A binder at this site has to cover a small hydrophobic patch on a set of β-strands while negotiating the charges around it, since both arginines and acidic side chains border the patch. The target is a bacterial DUF2442 domain-containing protein.

Target sequence: MPTSTSDLLAARAVDVKVTNDELTVQLEDGRTLAVPLVWYPRLLHGSKRERARWRFIGRGVGIHWPSLDEDISVEGLLAGRRSAESQESLKRWFEARMSARPNKRIQPTARRARRG

Starting minibinder, 93 residues: QIDLGKEYVVSVEEVVFRLLYGGAGSSEELRKKVPRKEKKDFMKKVYKRVKRIKNKKDLEKVIKELLDFSKRFSKGMQKVTKEVAKELKKLLQ

Structure prediction before any mutation:
């Protein structure tokens, strides 16, 4: 399969873990990168299940969380880029999550939205 | 040639993601000008359409569809999409 992206030095993730405090990414070249979770508010505000549901994009150049609609570039992580999402955009996202629930129940903090 | 559809899917995703979200190529300045909502809407279209690619003919259709879809977005998105199409056409060779 020919590809214009056969750069063997491209930064690619091979594993991802999200804890309450950190986003940790294992790289194909053997490095482990850990960044504070607060850098990515959608991950910070996501439920444990939403954080755990991710997939690789483009053989690991990116990571996508479907339930949070978040995309993170491995090149961006290596460059120290944080989320650039505005407070207004984050507010709209949070409001959309609340509107997607039938019977709009208010949960203390344990309720989560999932996308599979 | 064995599972060409699957290889096309991951290759299209890689090209689009690197040019739209990464630091690859000459698109960095264009990428900075693309609004976040446009990036998200475009990627949702990409994720949906790549699953249908089984061969070069399908890939060709997806390239044309992405170019057409980009017309609803900013000039920055349109320029990034033209670069995407240029890179994806290399997979047709």
């Amino acid at each position: 399969m020919p590809t214009s992206t056969s750069d063997l030095l491209a930064a690619r993730a091979v594993d991802v873990k999200v804890t309450n405090d950190e986003l940790t990414v294992q790289l194909e070249d053997g490095r482990t990168l850990a960044v504070p979770l607060v850098w990515y508010p959608r991950l910070l505000h996501g439920s444990k299940r939403e954080r755990a549901r991710w997939r690789f994009i483009g053989r690991g150049v990116g990571i996508h969380w479907p339930s949070l609609d978040e995309d993170i570039s491995v090149e961006g992580l290596l460059a120290g880029r944080r989320s650039a999402e505005s407070q207004e955009s984050l507010k709209r996202w949070f409001e959309a999550r609340m509107s997607a629930r039938p019977n709009k129940r208010i949960q203390p903090t344990a309720r989560r939205a999932r996308r599979g | 040639q064995i599972d060409l559809g699957k290889e096309y899917v991951v290759s299209v995703e890689e090209v689009v993601f690197r040019l739209l979200y990464g630091g690859a190529g000459s698109s960095e300045e264009l990428r900075k000008k693309v609004p976040r909502k446009e990036k998200k809407d475009f990627m949702k279209k990409v994720y949906k359409r790549v699953k249908r690619i089984k061969n070069k003919k399908d890939l060709e259709k997806v390239i044309k569809e992405l170019l057409d879809f980009s017309k609803r977005f900013s000039k920055g998105m349109q320029k990034v999409t033209k670069e995407v199409a240029k890179e994806l056409k290399k997979l047709l060779q």

All structures and binding changes here are computed predictions, and none has been checked by experiment. Target residues are always marked as such, and the rest belong to the binder, which meets the site mainly with helices 1 and 3.

The first design combines E14Y and G23R. E14, in helix 1, forms salt bridges with target R12 and R59, while the backbone of loop residue G23 hydrogen-bonds to target E75. The calculation strongly disfavors the pair, and the start remains the running best. No reliable complex emerges, perhaps because the salt bridges are gone or because the loop needs glycine's flexibility.

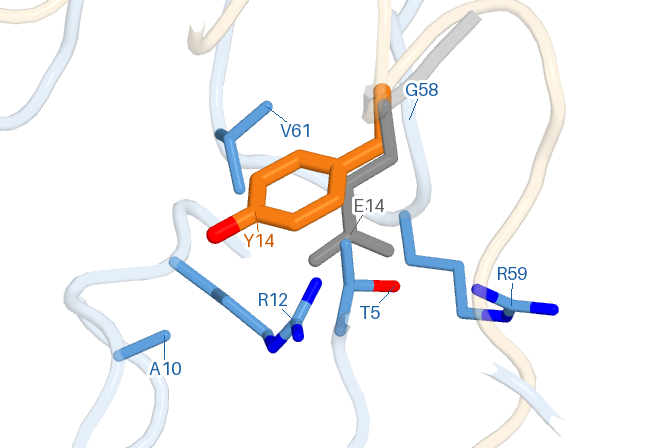
E14Y overlaid on the earlier pose, with the old side chain gray, the new one orange, and target residues including R12, R59 and V61 blue. In every panel, a dashed line is a polar contact in that particular model; the discussion ignores those that don't recur across predictions.

Next come E7W, E14K and E87D. E7 pairs with target R59, as E14 does, while E87 in helix 5 has no lasting contact. This is expected to be a much weaker binder, and it cannot be placed with confidence. Removing two acids and putting lysine beside arginines probably turns attraction into repulsion.

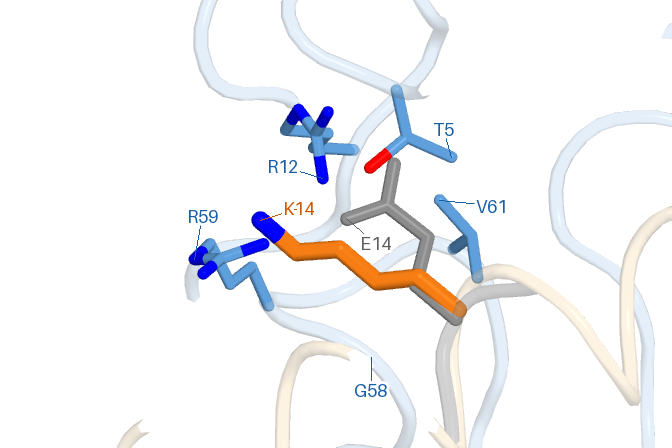
E14K overlaid on the earlier pose, near target R12, R59 and V61.

In helix 3, D41E alters a residue outside the interface, and K44R alters one that pairs with target D69. The calculation favors this design, making it the running best. R44 keeps the salt bridge and E41 stays clear, while V10 gains contact with target G58 and the Y21 backbone bonds to target S73. Arginine may engage the carboxylate better, though neither swap is tested alone.

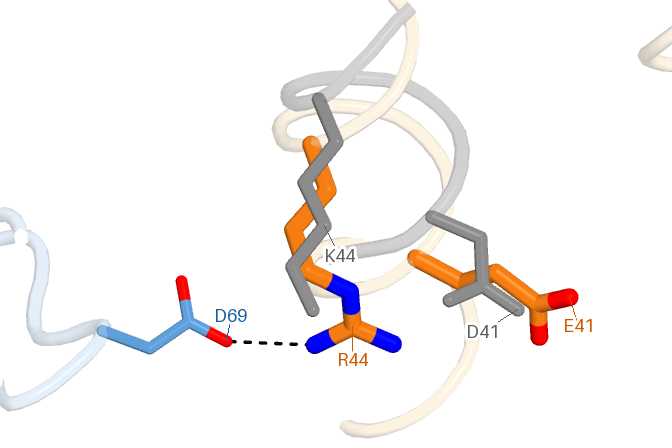
K44R and D41E, with target D69.

A24L, R36D and Y47R arrive together. Loop residue A24 has no steady partner, but in helix 3, R36 pairs with target E85, and Y47 rests against target I57 and H64 while hydrogen-bonding to target D71. The swaps are expected to reduce affinity sharply, and the binding mode becomes uncertain. An acid facing an acid and the loss of an aromatic ring are both plausible causes.

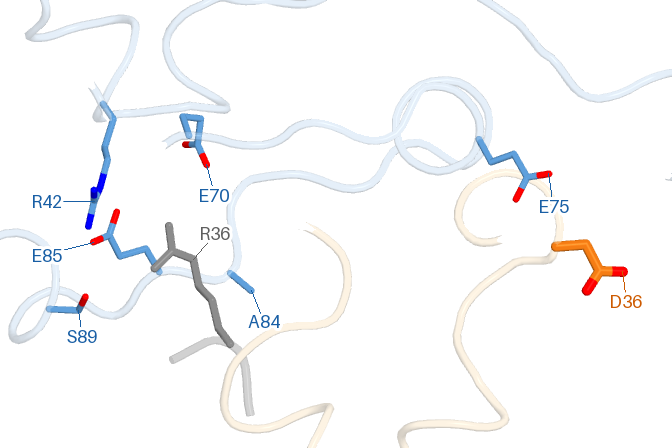
R36D overlaid on the earlier pose, near target R42, E70 and E85.

Another design carries S11E, R49L and V80L. S11 only grazes target R59, and the other two make no regular contact. It is expected to be a stronger binder, so all three swaps carry forward. E11 forms a salt bridge with target R59 as E7 and E14 lose theirs, and E13 bonds to the backbone of target G58. Position 11 may be better placed to hold that arginine, although the leucines could help through the fold.

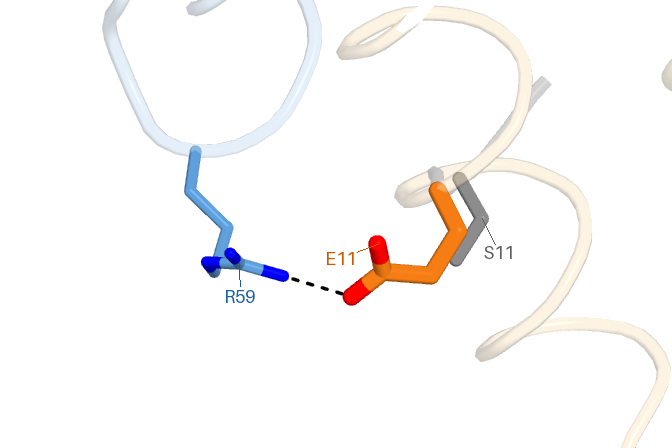
S11E beside target R59.

R18L and R44Y replace two arginines. R18 pairs with target D7 and lies against target A10 and V61, while R44 pairs with target D69. The result is disfavored by the calculation. L18 retains the nonpolar contacts, but Y44 finds no steady partner, so the missing salt bridges are the likely cost.

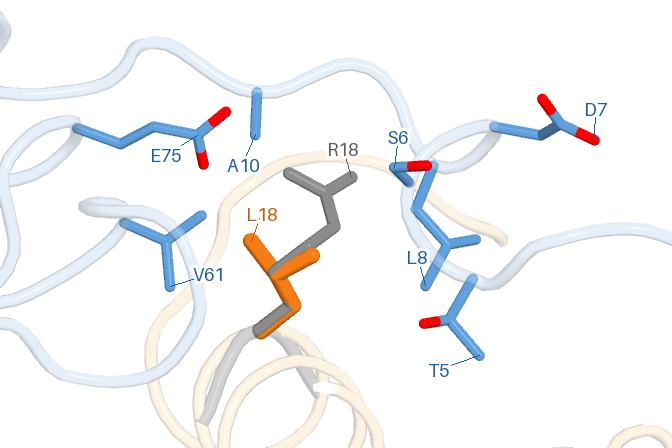
R18L among target D7, A10, V61 and E75.

G5A and Y21F both lie in helix 1, where G5 is off the interface and Y21 brushes target S73 and R81. Together they are expected to enhance affinity, and this becomes the running best. The F21 backbone hydrogen-bonds to both of those target residues, while A5 makes no lasting contact. Dropping the hydroxyl may let the backbone settle closer, and alanine may steady the helix.

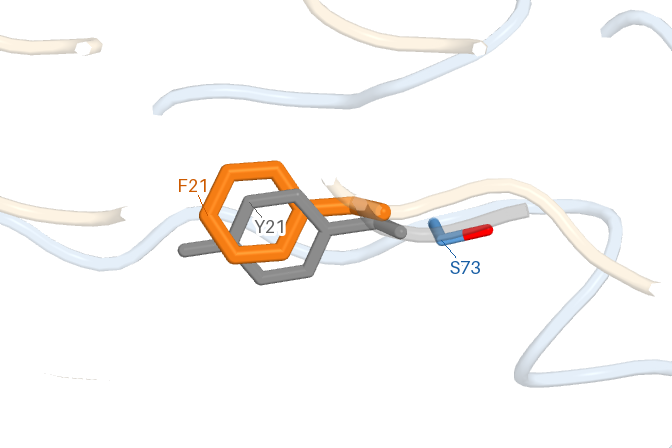
Y21F beside target S73.

Now take E11Q with R18F. E11 pairs with target R59, and R18 currently touches target V61 and bonds to the backbone of target S6. A weaker binder is expected. Q11 lies against target T5 and F18 against target A10 and E75, while E7 takes over target R59. The new packing apparently fails to repay the lost polar interactions.

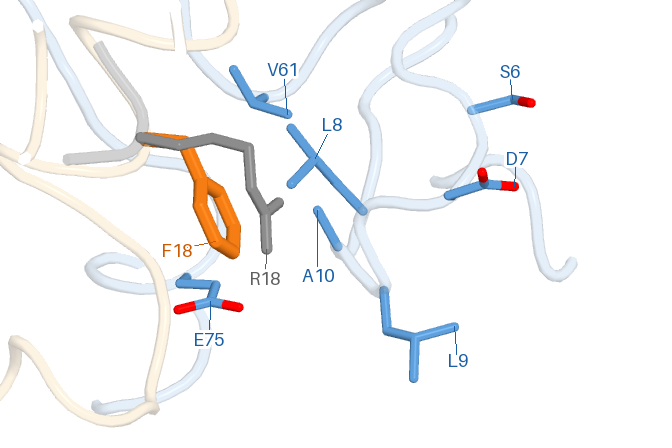
R18F near target S6, A10, V61 and E75.

R18W changes the same arginine, alongside G22K at a loop glycine that skims target S73, E75 and R81. The calculation heavily disfavors this combination. W18 meets target S6, A10 and E75, and K22 also meets target E75. However, F21 and G23 lose their backbone bonds to target S73 and E75, and F17 leaves target I72, suggesting that the added bulk unseats this segment.

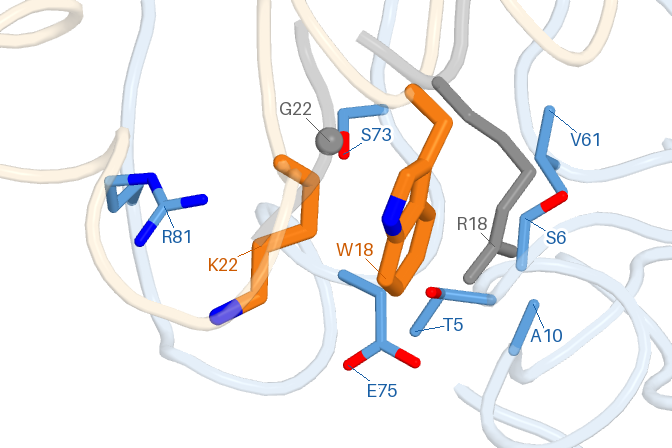
R18W and G22K, with target S6, A10, S73, E75 and R81.

E11S, R44K and L80V restore three starting residues. E11 and R44 pair with target R59 and D69 respectively, and L80 is off the interface. Affinity is expected to fall steeply. S11 still hydrogen-bonds to target R59 and K44 keeps its salt bridge, though F21 loses its bond to target S73. This fits the earlier gains, but such modest contact changes do not fully explain the size of the drop.

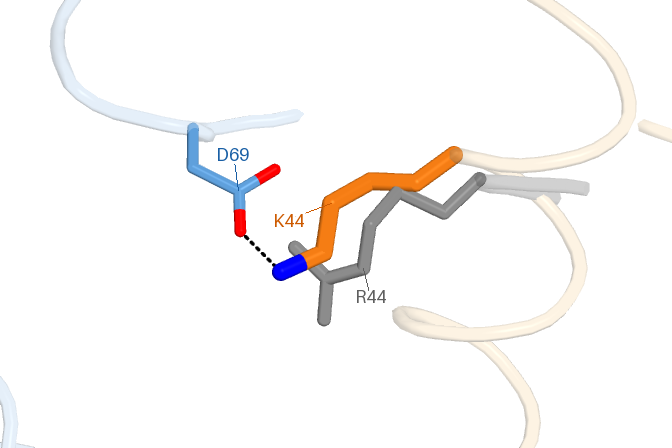
R44K beside target D69.

With R36L and R44M, nonpolar chains replace the arginines that pair with target E70 and D69. These swaps are expected to reduce affinity. L36 preserves packing against target A84 and E85, and M44 touches target D69, but neither can form a salt bridge, and K40 loses its own to target D69 and D71. This acidic stretch seems to need charge as well as contact.

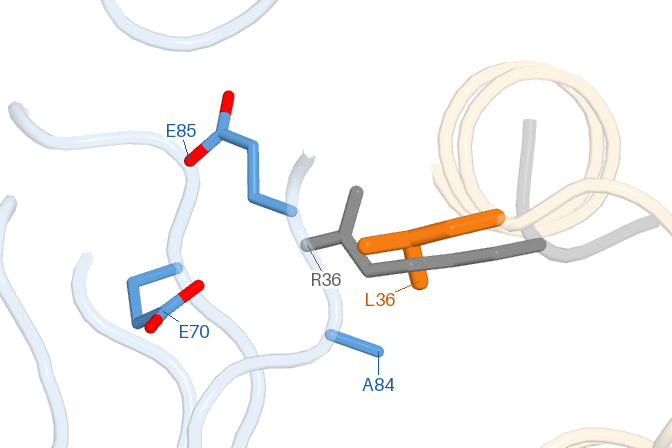
R36L with target E70, A84 and E85.

K40N and Y47N also alter helix 3. K40 bridges target D69 and D71, and Y47 lies on target H64 while bonding to target D71. The design is strongly disfavored by the calculation and has no dependable docking arrangement. Asparagine is probably too short to replace either, and it offers neither charge nor a ring.

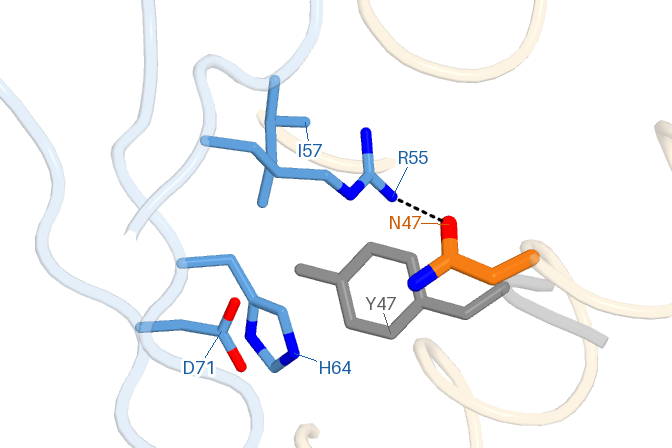
Y47N with target R55, I57, H64 and D71.

R18F returns, paired with R36Y. R18 contacts target S6 and V61, and R36 contacts target E70, A84 and E85. Predicted affinity is essentially unchanged, so the running best stays. F18 nestles against target L8, A10, V61 and E75, and Y36 keeps the contacts with target A84 and E85. Aromatic packing may offset the lost polar bonds, which also cautions against blaming F18 alone for its earlier result with E11Q.

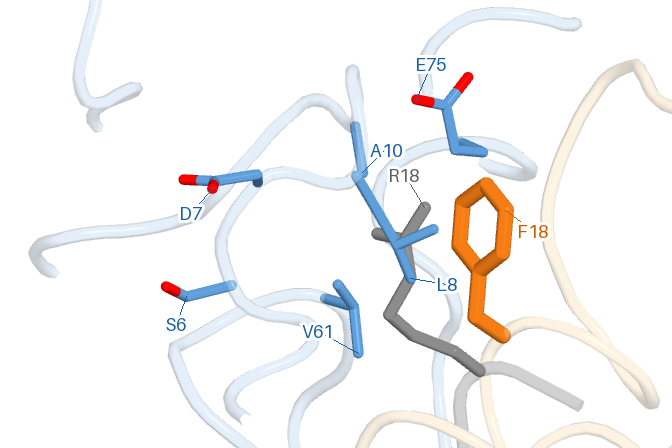
R18F among target L8, A10, V61 and E75.

The next design combines E11G, F17R and R52Y. E11 pairs with target R59, R52 has no steady partner, and F17 covers target I57, V61, G62, D71, I72 and S73. It is expected to be a far weaker binder, with no trustworthy pose. Burying a charge on the hydrophobic patch is a likely cause, though glycine also removes a salt bridge and may loosen the helix.

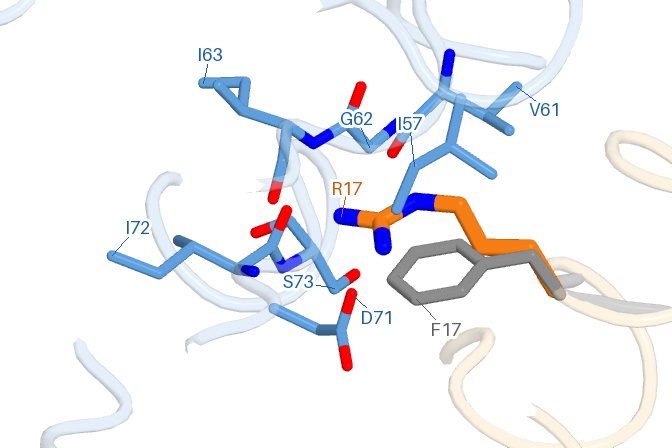
F17R overlaid on the earlier pose, near target I57, V61 and I72.

F17E puts an acid on that same patch, while K40H replaces the lysine serving target D69 and D71. A large loss of affinity is expected, and again no clear complex forms. The patch probably tolerates neither charge, although K40H may share the blame.

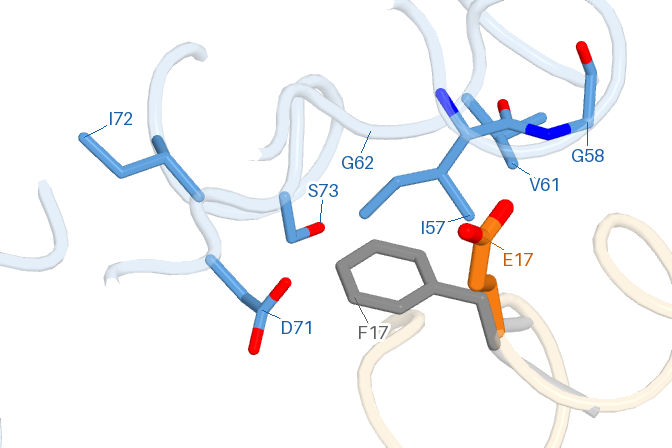
F17E overlaid on the earlier pose, near target I57, V61, D71 and I72.

E14R and R44D reverse the charges that pair with target R12 and D69. The calculation disfavors them by a wide margin. Each new side chain sits near a like charge, and E11 loses its salt bridge to target R59, making repulsion the natural inference.

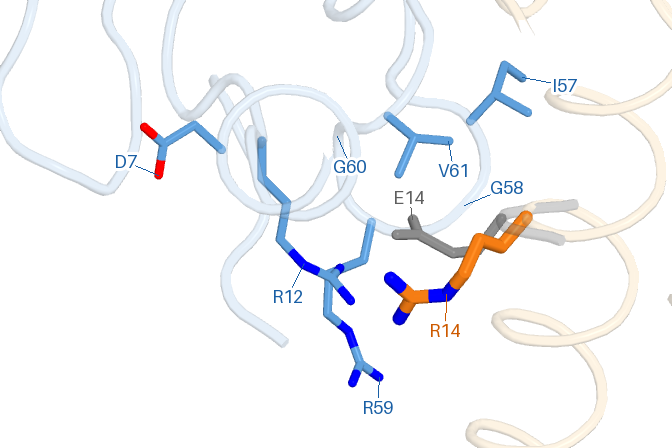
E14R near target R12, R59 and V61.

V10Y is tried with Y47N. V10 lies against target G58 and R59, and Y47 against target H64 and D71. This design is expected to bind much more weakly. Y10 retains only target R59, N47 scarcely reaches target R55, and E11 and E13 lose their salt bridges. Both designs containing N47 fare badly, which points to the tyrosine's value without isolating it.

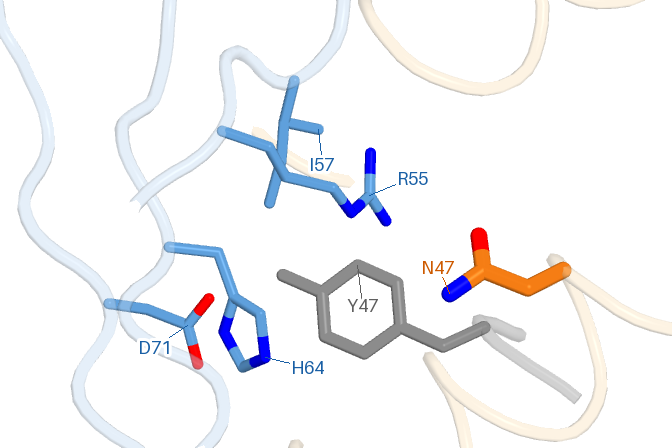
Y47N shown against target R55, I57, H64 and D71.

The best design overall carries G5A, S11E, Y21F, D41E, K44R, R49L and V80L. It is expected to be a much stronger binder than the start, and its interface is confidently predicted.

Final sequence: QIDLAKEYVVEVEEVVFRLLFGGAGSSEELRKKVPRKEKKEFMRKVYKLVKRIKNKKDLEKVIKELLDFSKRFSKGMQKLTKEVAKELKKLLQ

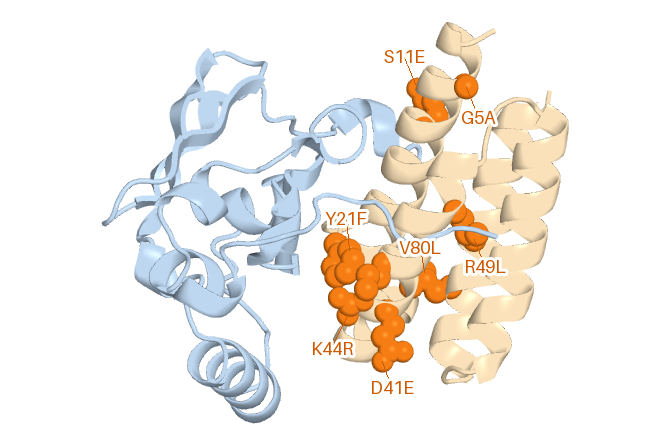
The final complex, with the target pale blue, the binder pale orange, and side chains that differ from the start as orange spheres.

The predictions favor a hydrophobic center flanked by matched charges. On helix 1, F17 covers the patch around target I57, V61 and I72, and V10 fits against target G58 and R59. The acids E11, E13 and E14 meet target R59, R55 and R12 respectively. On helix 3, the long positive side chains R36, K40 and R44 serve target D69, E70 and D71, while Y47 supplies a ring for target H64 and a hydrogen bond to target D71.

They also favor F21 followed by a compact glycine loop, preserving backbone bonds to target S73, E75 and R81. Arginine remains the choice at 18, although phenylalanine there is tolerated alongside Y36. The designs they disfavor suggest avoiding charge at 17, reversed charges on either flank, bulky residues in the loop, and short side chains at 40 and 47. Because every design changes several residues, each single-position preference remains an inference.